Side-chain swaps in an antibody Fv against a Thermoproteota phosphatase

The target was a protein from Thermoproteota annotated as a mitotic inducer protein phosphatase, possibly a single domain of it. Its binding site combined an acidic, largely helical stretch with neighbouring strands and loops. All structures and binding effects described here came from computation, and none was measured.

Target sequence: MGGKHGKYVYVKRGDGWYVKVRVFKNRPQDSPEKYLVVGPKRREAPITFQVLEEEDLPEEARRALYLV

Starting Fv, numbered sequentially along each chain: VH: QVQLVQSGAEVKKPGASVKVSCKASGYNITNYAINWMRQAPGQGLEWMGWILLLIDSIKYADKFQGRVTFTLDTSISTAYMELSRLRSDDTAVYYCARKKRGTYGLAYWGQGTLVTVSS VL: DVVMTQSPLSLPVTLGQPASISCRSSQSVVDFGGFTYLHWYLQKPGQSPQLLIYKASNRASGVPDRFSGSGSGTDFTLKISRVEAEDVGVYYCMQYLRSPHTFGQGTKLEIK

Here is the predicted structure of the unmutated complex.
């Protein structure tokens, strides 16, 4: 079996767009490397993914949501 | 319909611990942060921290670091706040709260749990 | 910590008259996306706080249009155009951008 994989969620931005984010659950909660933006913005999140809102992420990670 | 129902009032002695429960209904408790606040008698609101299990994000306000623990029991949809080494200035009403989707404010609040710490 | 400073702390008002509450933050509460994480709550006597205004200017569901919020950056205002008896309670501003999330001291509104 391969190694562990991060969890994928979609994060809703304040402007209504959704961005796919990889969460490395084993990294400390305030680590900048816990969150990785992995996809382009989309109008809808696929129904198979859990959805967070941007304020659920630390401030530093929120910035990354807006670079896509 | 989202609802947060808290455990009943508690009376504790200094040095003890208290564990306040917050039972969530109407949604999956793992998907939204549960925030904990307290309010001393006649005083304002104070944020204690949050727990968001979906991403293993737990934050304690620095003032409570080392004394407070947040947990979830997902099988009964219940969040817990445990505060240890109680002292008289921990006497307060403790609240759990959750944001409403589409807003960034805490729209759903529990009814509050009075914890009294006295000798 | 972001310190939230409210004024006045006590606000006696004649029924039917306007009321205004100020909230100032020690740091900006606007994020990189330009959204303001400043919220207002009303705690009526004997009740839990209720969300009144979110993101500085948006009324929460069920909140009458006599309530309005404004401001940006570090200076924010909650206004009630015509105070009613049901508006009695303590008003709190809150920032939800920077950890720890912090509240103002509260403004107790009373009918005189």
């Amino acid at each position: 079996m391969g190694g562990k994989h991060g969890k994928y969620v979609y994060v809703k931005r304040g402007d209504g767009w959704y961005v796919k984010v990889r969460v490395f659950k084993n990294r400390p909660q305030d680590s900048p490397e816990k969150y990785l933006v992995v996809g382009p913005k989309r109008r809808e999140a696929p129904i198979t993914f859990q959805v967070l809102e941007e304020e659920d992420l630390p401030e530093e990670a929120r910035r990354a949501l807006y670079l896509v | 319909q989202v609802q947060l129902v808290q455990s009943g009032a508690e009376v504790k002695k200094p040095g003890a611990s208290v564990k306040v429960s917050c039972k969530a209904s109407g949604y999956n408790i793992t998907n939204y942060a549960i925030n904990w606040m307290r309010q001393a008698p006649g005083q304002g609101l104070e944020w204690m921290g949050w727990i968001l299990l979906l991403i293993d994000s737990i934050k304690y306000a620095d003032k409570f670091q080392g004394r407070v623990t947040f947990t979830l029991d997902t099988s009964i949809s219940t969040a817990y706040m445990e505060l240890s080494r109680l002292r008289s200035d921990d006497t307060a009403v403790y609240y759990c709260a959750r944001k409403k989707r589409g807003t960034y404010g805490l729209a759903y609040w529990g009814q509050g749990t009075l914890v009294t710490v006295s000798s | 910590d972001v310190v939230m400073t409210q004024s006045p702390l006590s606000l006696p008002v004649t029924l039917g008259q306007p009321a205004s509450i100020s909230c100032r933050s020690s740091q900006s509460v606007v994020d990189f996306g330009g959204f303001t994480y400043l919220h207002w709550y009303l705690q009526k006597p004997g009740q839990s706080p209720q969300l009144l205004i979110y993101k500085a200017s948006n009324r929460a569901s069920g909140v009458p249009d006599r309530f309005s919020g404004s401001g940006s950056g570090t200076d924010f205002t909650l206004k009630i155009s015509r105070v009613e008896a049901e508006d009695v309670g303590v008003y709190y501003c809150m920032q939800y951008l920077r950890s720890p999330h912090t509240f103002g001291q509260g403004t107790k509104l009373e009918i005189k």

In the starting model, VH L54 and I55 of CDR-H2 lay against a patch that included target V9, V23, Y35 and L52. VH K99 of CDR-H3 faced the acidic stretch, while CDR-L1 of VL reached target G14, R63 and Y66. Each step was compared with the incumbent, the best design up to that point.

Step 1. The swap VL G33A left predicted affinity for the target far higher. Glycine in this CDR-L1 position had only grazed target Y66, whereas alanine packed against it, and the adjacent VL F32 gained contact with target R62 and Y66. The methyl group probably filled a small gap and may have steadied the loop. This variant became the incumbent.

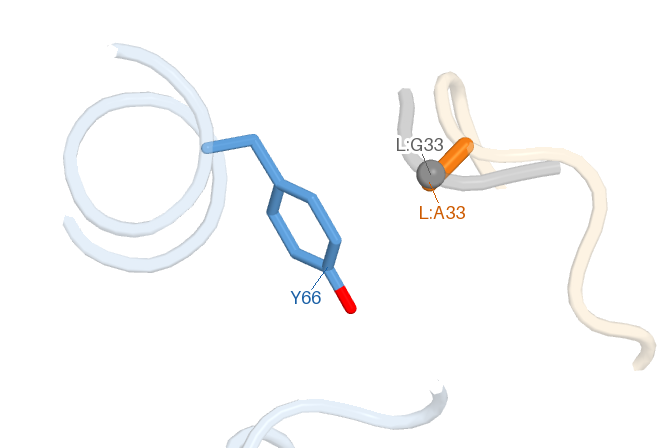
VL G33A beside target Y66, with the old side chain in gray, the new one in orange and the target in blue. Dashes in these pictures mark polar contacts in a single prediction; some don't hold up in repeat predictions, and the text doesn't count them.

Step 2. With VH I58L installed, the Fv was predicted to be a roughly equivalent binder. Both residues hydrogen-bonded to target Q29 through the CDR-H2 backbone, which plausibly explained why the shape of the side chain mattered little. Isoleucine was kept.

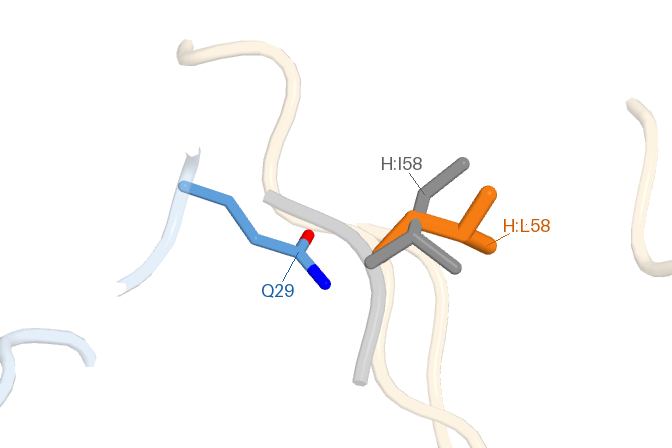
VH I58L shown with target Q29.

Step 3. When it came to VH K99P, modelled binding got far worse. The lysine had formed salt bridges with target E53, E55 and D56. Proline held no stable contact, and the Fv shifted on the target. Losing the positive charge opposite this acidic cluster was a likely cause, although proline could also have distorted CDR-H3. The incumbent stood.

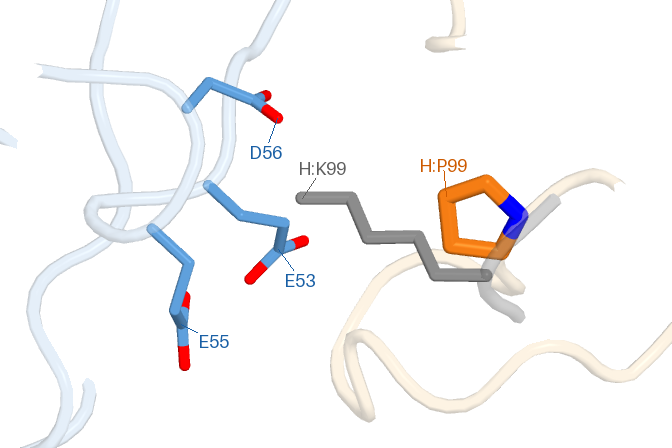
VH K99P shown with target E53, E55 and D56.

Step 4. VL F32L appeared to leave computed affinity much lower. The phenylalanine in CDR-L1 had spanned target R62, R63 and Y66, but leucine reached only R63. Elsewhere, VH G102 gained a backbone hydrogen bond to target K12, and VH L52 lost contact with target D56. In this design, a flat ring seemed better suited to lying across arginine and tyrosine side chains. The swap was dropped.

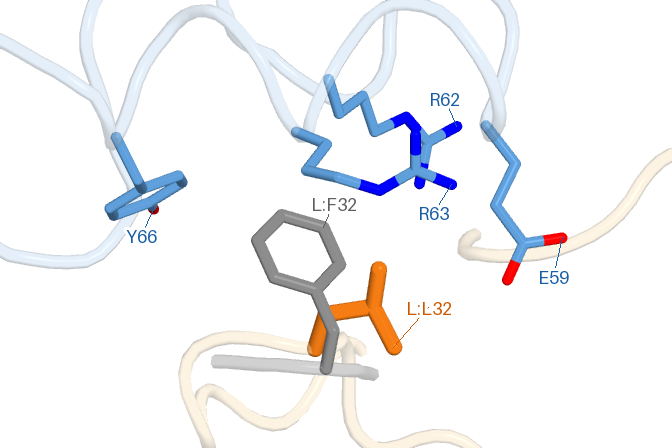
VL F32L beside target E59, R62, R63 and Y66.

Step 5. Carrying VH K99N, the Fv was expected to be a far inferior binder. No reliable placement on the target emerged, so the asparagine's contacts could not be read. A short, neutral amide could not reproduce the salt bridges to target E53, E55 and D56, which suggested that the loss in step 3 involved more than proline's rigidity. Lysine stayed.

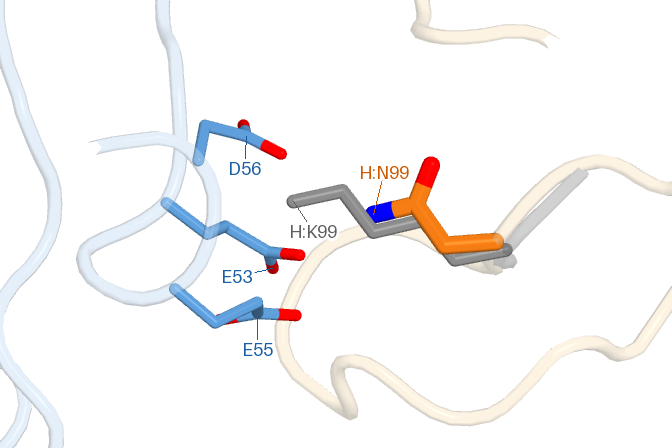
VH K99N laid onto the earlier design's pose, with target E53, E55 and D56.

Step 6. As for VH K99P, VH Y104H and VL F32Q together, predicted binding fell sharply. VH Y104 had rested on target E53 and E55, alongside the lysine's salt bridges, and VL F32 had covered target R62, R63 and Y66. The variant's binding mode was uncertain. Because VH K99P had been very costly alone, little could be learned about its companions, and none was kept.

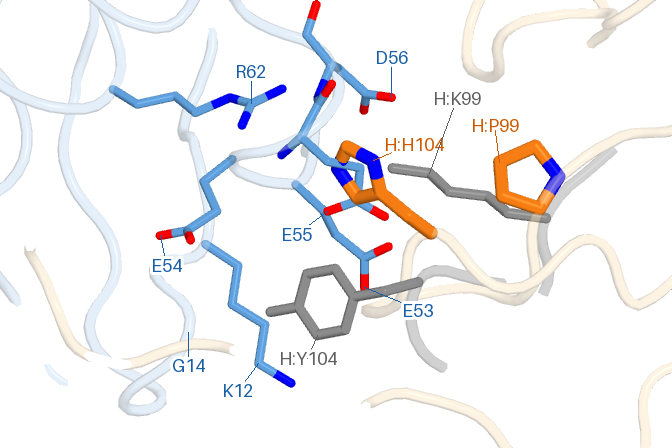
VH Y104H and K99P laid onto the earlier design's pose, near target E53, E54, E55 and D56.

Step 7. The combination of VH L53Q, VL F32G and VL F35I left modelled affinity far lower. VH L53 had merely brushed target K25, but VL F32 had lain on target R62, R63 and Y66, and VL F35 on target G14, D15 and Y66. No trustworthy complex was obtained. Removing both rings may have undermined the CDR-L1 contact surface, though the swaps were not separated. The incumbent remained.

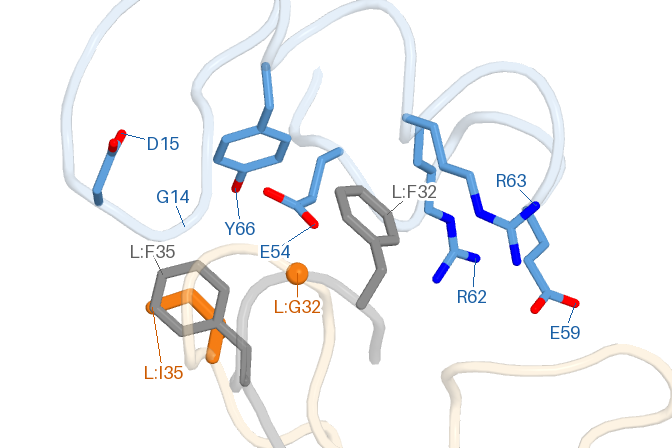
VL F35I and F32G near target G14, D15, R62, R63 and Y66.

Step 8. With VH S57Y, VL F35V and VL R98H installed, the Fv was predicted to be a superior binder. Serine in CDR-H2 had scarcely reached target Q29, whereas tyrosine packed against target Q29, D56, L57 and P58. Valine kept the contact with target G14 but gave up D15 and Y66. In CDR-L3, histidine hydrogen-bonded to target E59, where the incumbent's arginine had held no steady contact. The tyrosine's broad surface was a plausible contributor, but no swap was isolated. All three passed into the new incumbent.

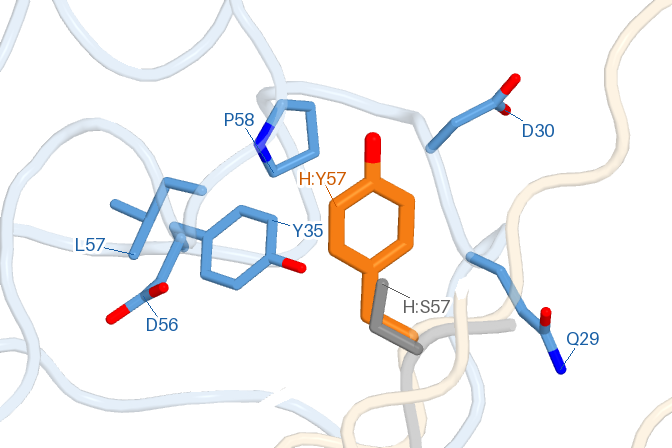
VH S57Y among target Q29, D56, L57 and P58.

Step 9. In the case of VH L52R, VL D31G and VL V35I, computed binding got much worse. Arginine still touched target L52 and replaced leucine's packing on target D56 with a salt bridge. Glycine removed a negative charge near target E54, isoleucine retained the contact with target G14, and VH Y57 gained a hydrogen bond to target D30. These favorable-looking contacts did not explain the result. The set was discarded.

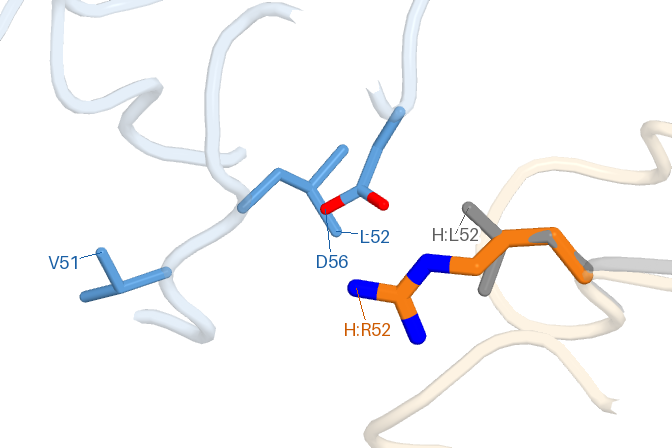
VH L52R beside target V51, L52 and D56.

Step 10. Together, VH N31Q, VH K99L and VL F32P seemed to leave predicted affinity far lower. The original residues had supplied, respectively, a hydrogen bond to target Q50, the salt bridges to the acidic cluster, and packing on target R63 and Y66. The variant could not be placed with confidence. This agreed with the earlier losses of the lysine, although the other swaps may have contributed. None was carried forward.

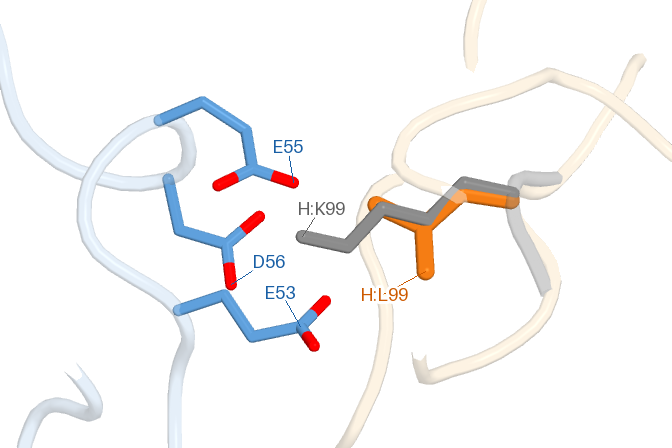
VH K99L laid onto the earlier design's pose, with target E53, E55 and D56.

Step 11. With VH Y57K in place, the Fv was modelled as a much poorer binder. The tyrosine had covered target Q29, D56, L57 and P58, and the lysine variant had no dependable bound structure. Despite the nearby aspartate, this patch apparently suited a broad ring better than a flexible, charged chain. Tyrosine was retained.

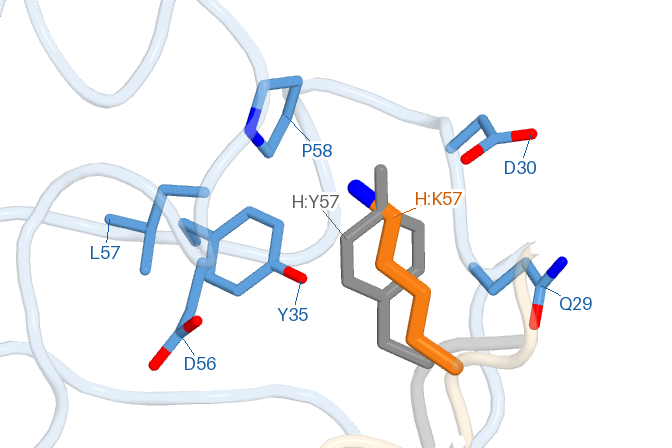
VH Y57K among target Q29, D56, L57 and P58.

Step 12. When it came to VH N31S, VH L52H and VL A33R, predicted binding stayed about where it was. Serine preserved the CDR-H1 hydrogen bond to target Q50, and histidine touched target D56 but no longer target L52. Arginine kept the packing on target Y66, adding a hydrogen bond to it and a salt bridge to target E54. Nearby, VH I55 traded target V23 and K34 for L57 and a backbone hydrogen bond to Y35, VH D56 reached target K34, and VH W50 lost target D56. Gains and losses may have cancelled, and the incumbent held.

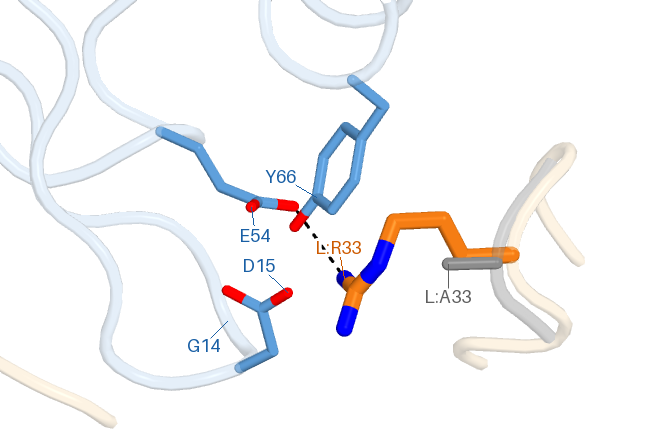
VL A33R near target G14, D15, E54 and Y66, with the old binder laid onto the new pose.

Step 13. VL Y96G left computed affinity higher. The CDR-L3 tyrosine had leaned on target E55, while glycine made no lasting contact. However, VL Y37 gained a hydrogen bond to target R62. Removing the bulky ring may have let neighbouring residues settle more favorably around the acidic stretch. This variant became the incumbent.

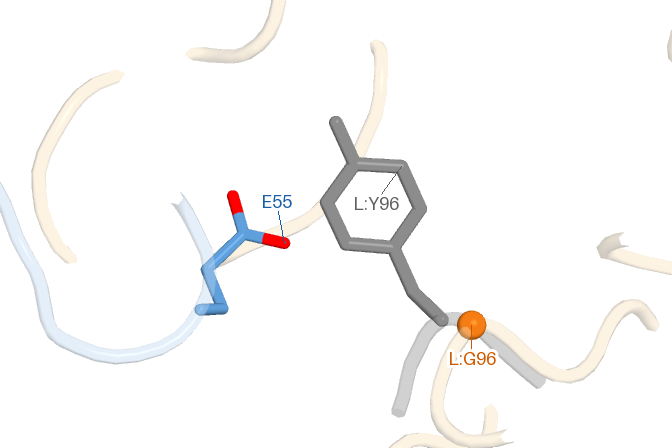
VL Y96G beside target E55.

Step 14. With VL H98N installed, the Fv was expected to bind about equally well. In this incumbent the histidine only skimmed target E59, and asparagine did the same, suggesting a peripheral position. VH D56 lost its contact with target K25 at no evident cost. Histidine was kept.

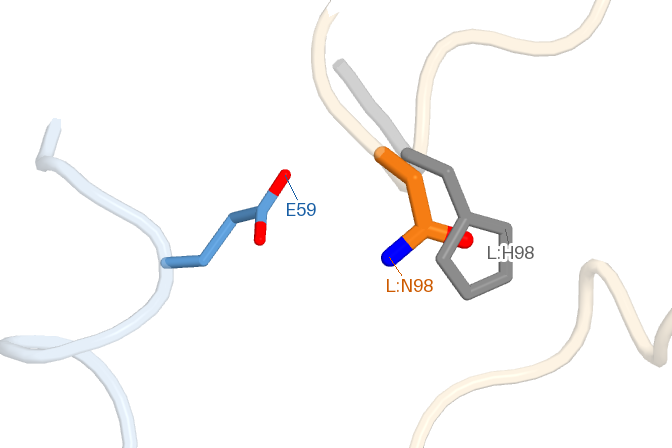
VL H98N shown with target E59.

Step 15. As for VH D56E, VH Y57N and VL A33F, modelled binding got far worse. The replaced residues had packed, in turn, on target K25, on target L57 and P58, and on target Y66. The new arrangement was too uncertain to interpret. Loss of the tyrosine echoed step 11, though the longer acid or the bulky phenylalanine could have shared the blame. The incumbent was unchanged.

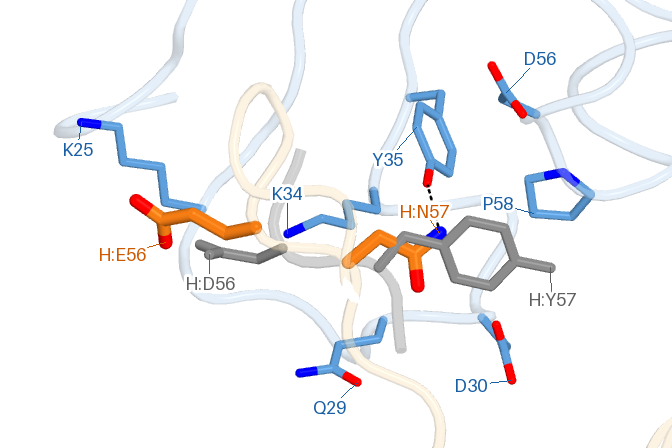
VH Y57N and D56E near target K25, Q29, D56 and P58.

Step 16. VL Y37R appeared to leave predicted affinity much lower. The CDR-L1 tyrosine had packed against target E55 and hydrogen-bonded to target R62. Arginine formed a salt bridge with target E54 but brought its positive charge close to target R62, and VH K99 lost its bridges to target E53 and D56. Repulsion and disruption of that network probably outweighed the new ion pair. The swap was rejected.

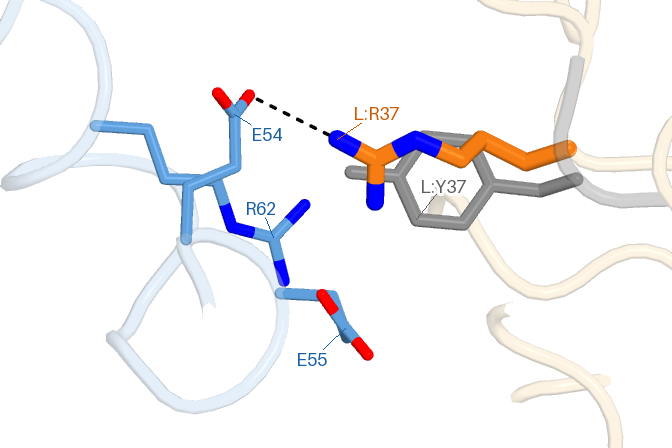
VL Y37R among target E54, E55 and R62.

Step 17. With VL F32L installed again, now in the later incumbent, the Fv was predicted to be a roughly equivalent binder. Phenylalanine had covered target R63 and Y66, while leucine hardly reached R63. VL A33 gained contact with target G14, and VL Y37 lost its hydrogen bond to target R62. Unlike in step 4, the ring had no contact with target R62 to lose, which may have made it more dispensable. The incumbent stayed.

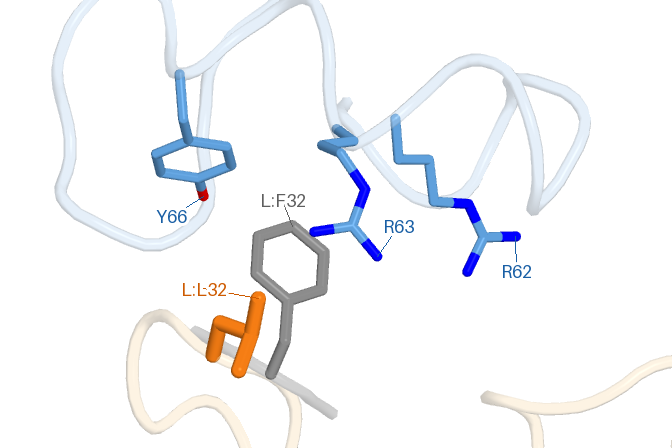
VL F32L beside target R62, R63 and Y66.

The best design overall was that of step 13, carrying VH S57Y with VL G33A, F35V, Y96G and R98H. Its complex was modelled with confidence, and it was predicted to bind far better than the starting Fv.

Final sequence: VH: QVQLVQSGAEVKKPGASVKVSCKASGYNITNYAINWMRQAPGQGLEWMGWILLLIDYIKYADKFQGRVTFTLDTSISTAYMELSRLRSDDTAVYYCARKKRGTYGLAYWGQGTLVTVSS VL: DVVMTQSPLSLPVTLGQPASISCRSSQSVVDFAGVTYLHWYLQKPGQSPQLLIYKASNRASGVPDRFSGSGSGTDFTLKISRVEAEDVGVYYCMQGLHSPHTFGQGTKLEIK

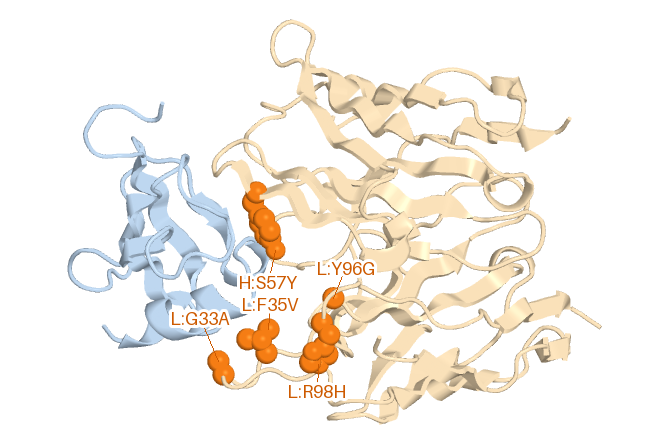
The whole final complex, with the target in pale blue, the binder in pale orange and side chains that differ from the start as orange spheres.

The predictions favored a binder that met the acidic cluster of target E53, E55 and D56 with lysine at VH 99 and covered target L57 and P58 with tyrosine at VH 57. Every variant that replaced either residue fared far worse. Hydrophobic VH L54 and I55 occupied the strand patch around target V9, V23, Y35 and L52, though neither was varied.

In VL, the models preferred alanine over glycine at 33, against target Y66, tyrosine over arginine at 37, beside target E55 and R62, and glycine over tyrosine at 96. Phenylalanine was the safer choice at VL 32, although its value depended on the surrounding design, while VH 58 and VL 98 tolerated modest changes. The predictions argued against removing the charge at VH 99, and against trading the tyrosine at VH 57 or VL 37 for a positive side chain merely because a target acid lay nearby.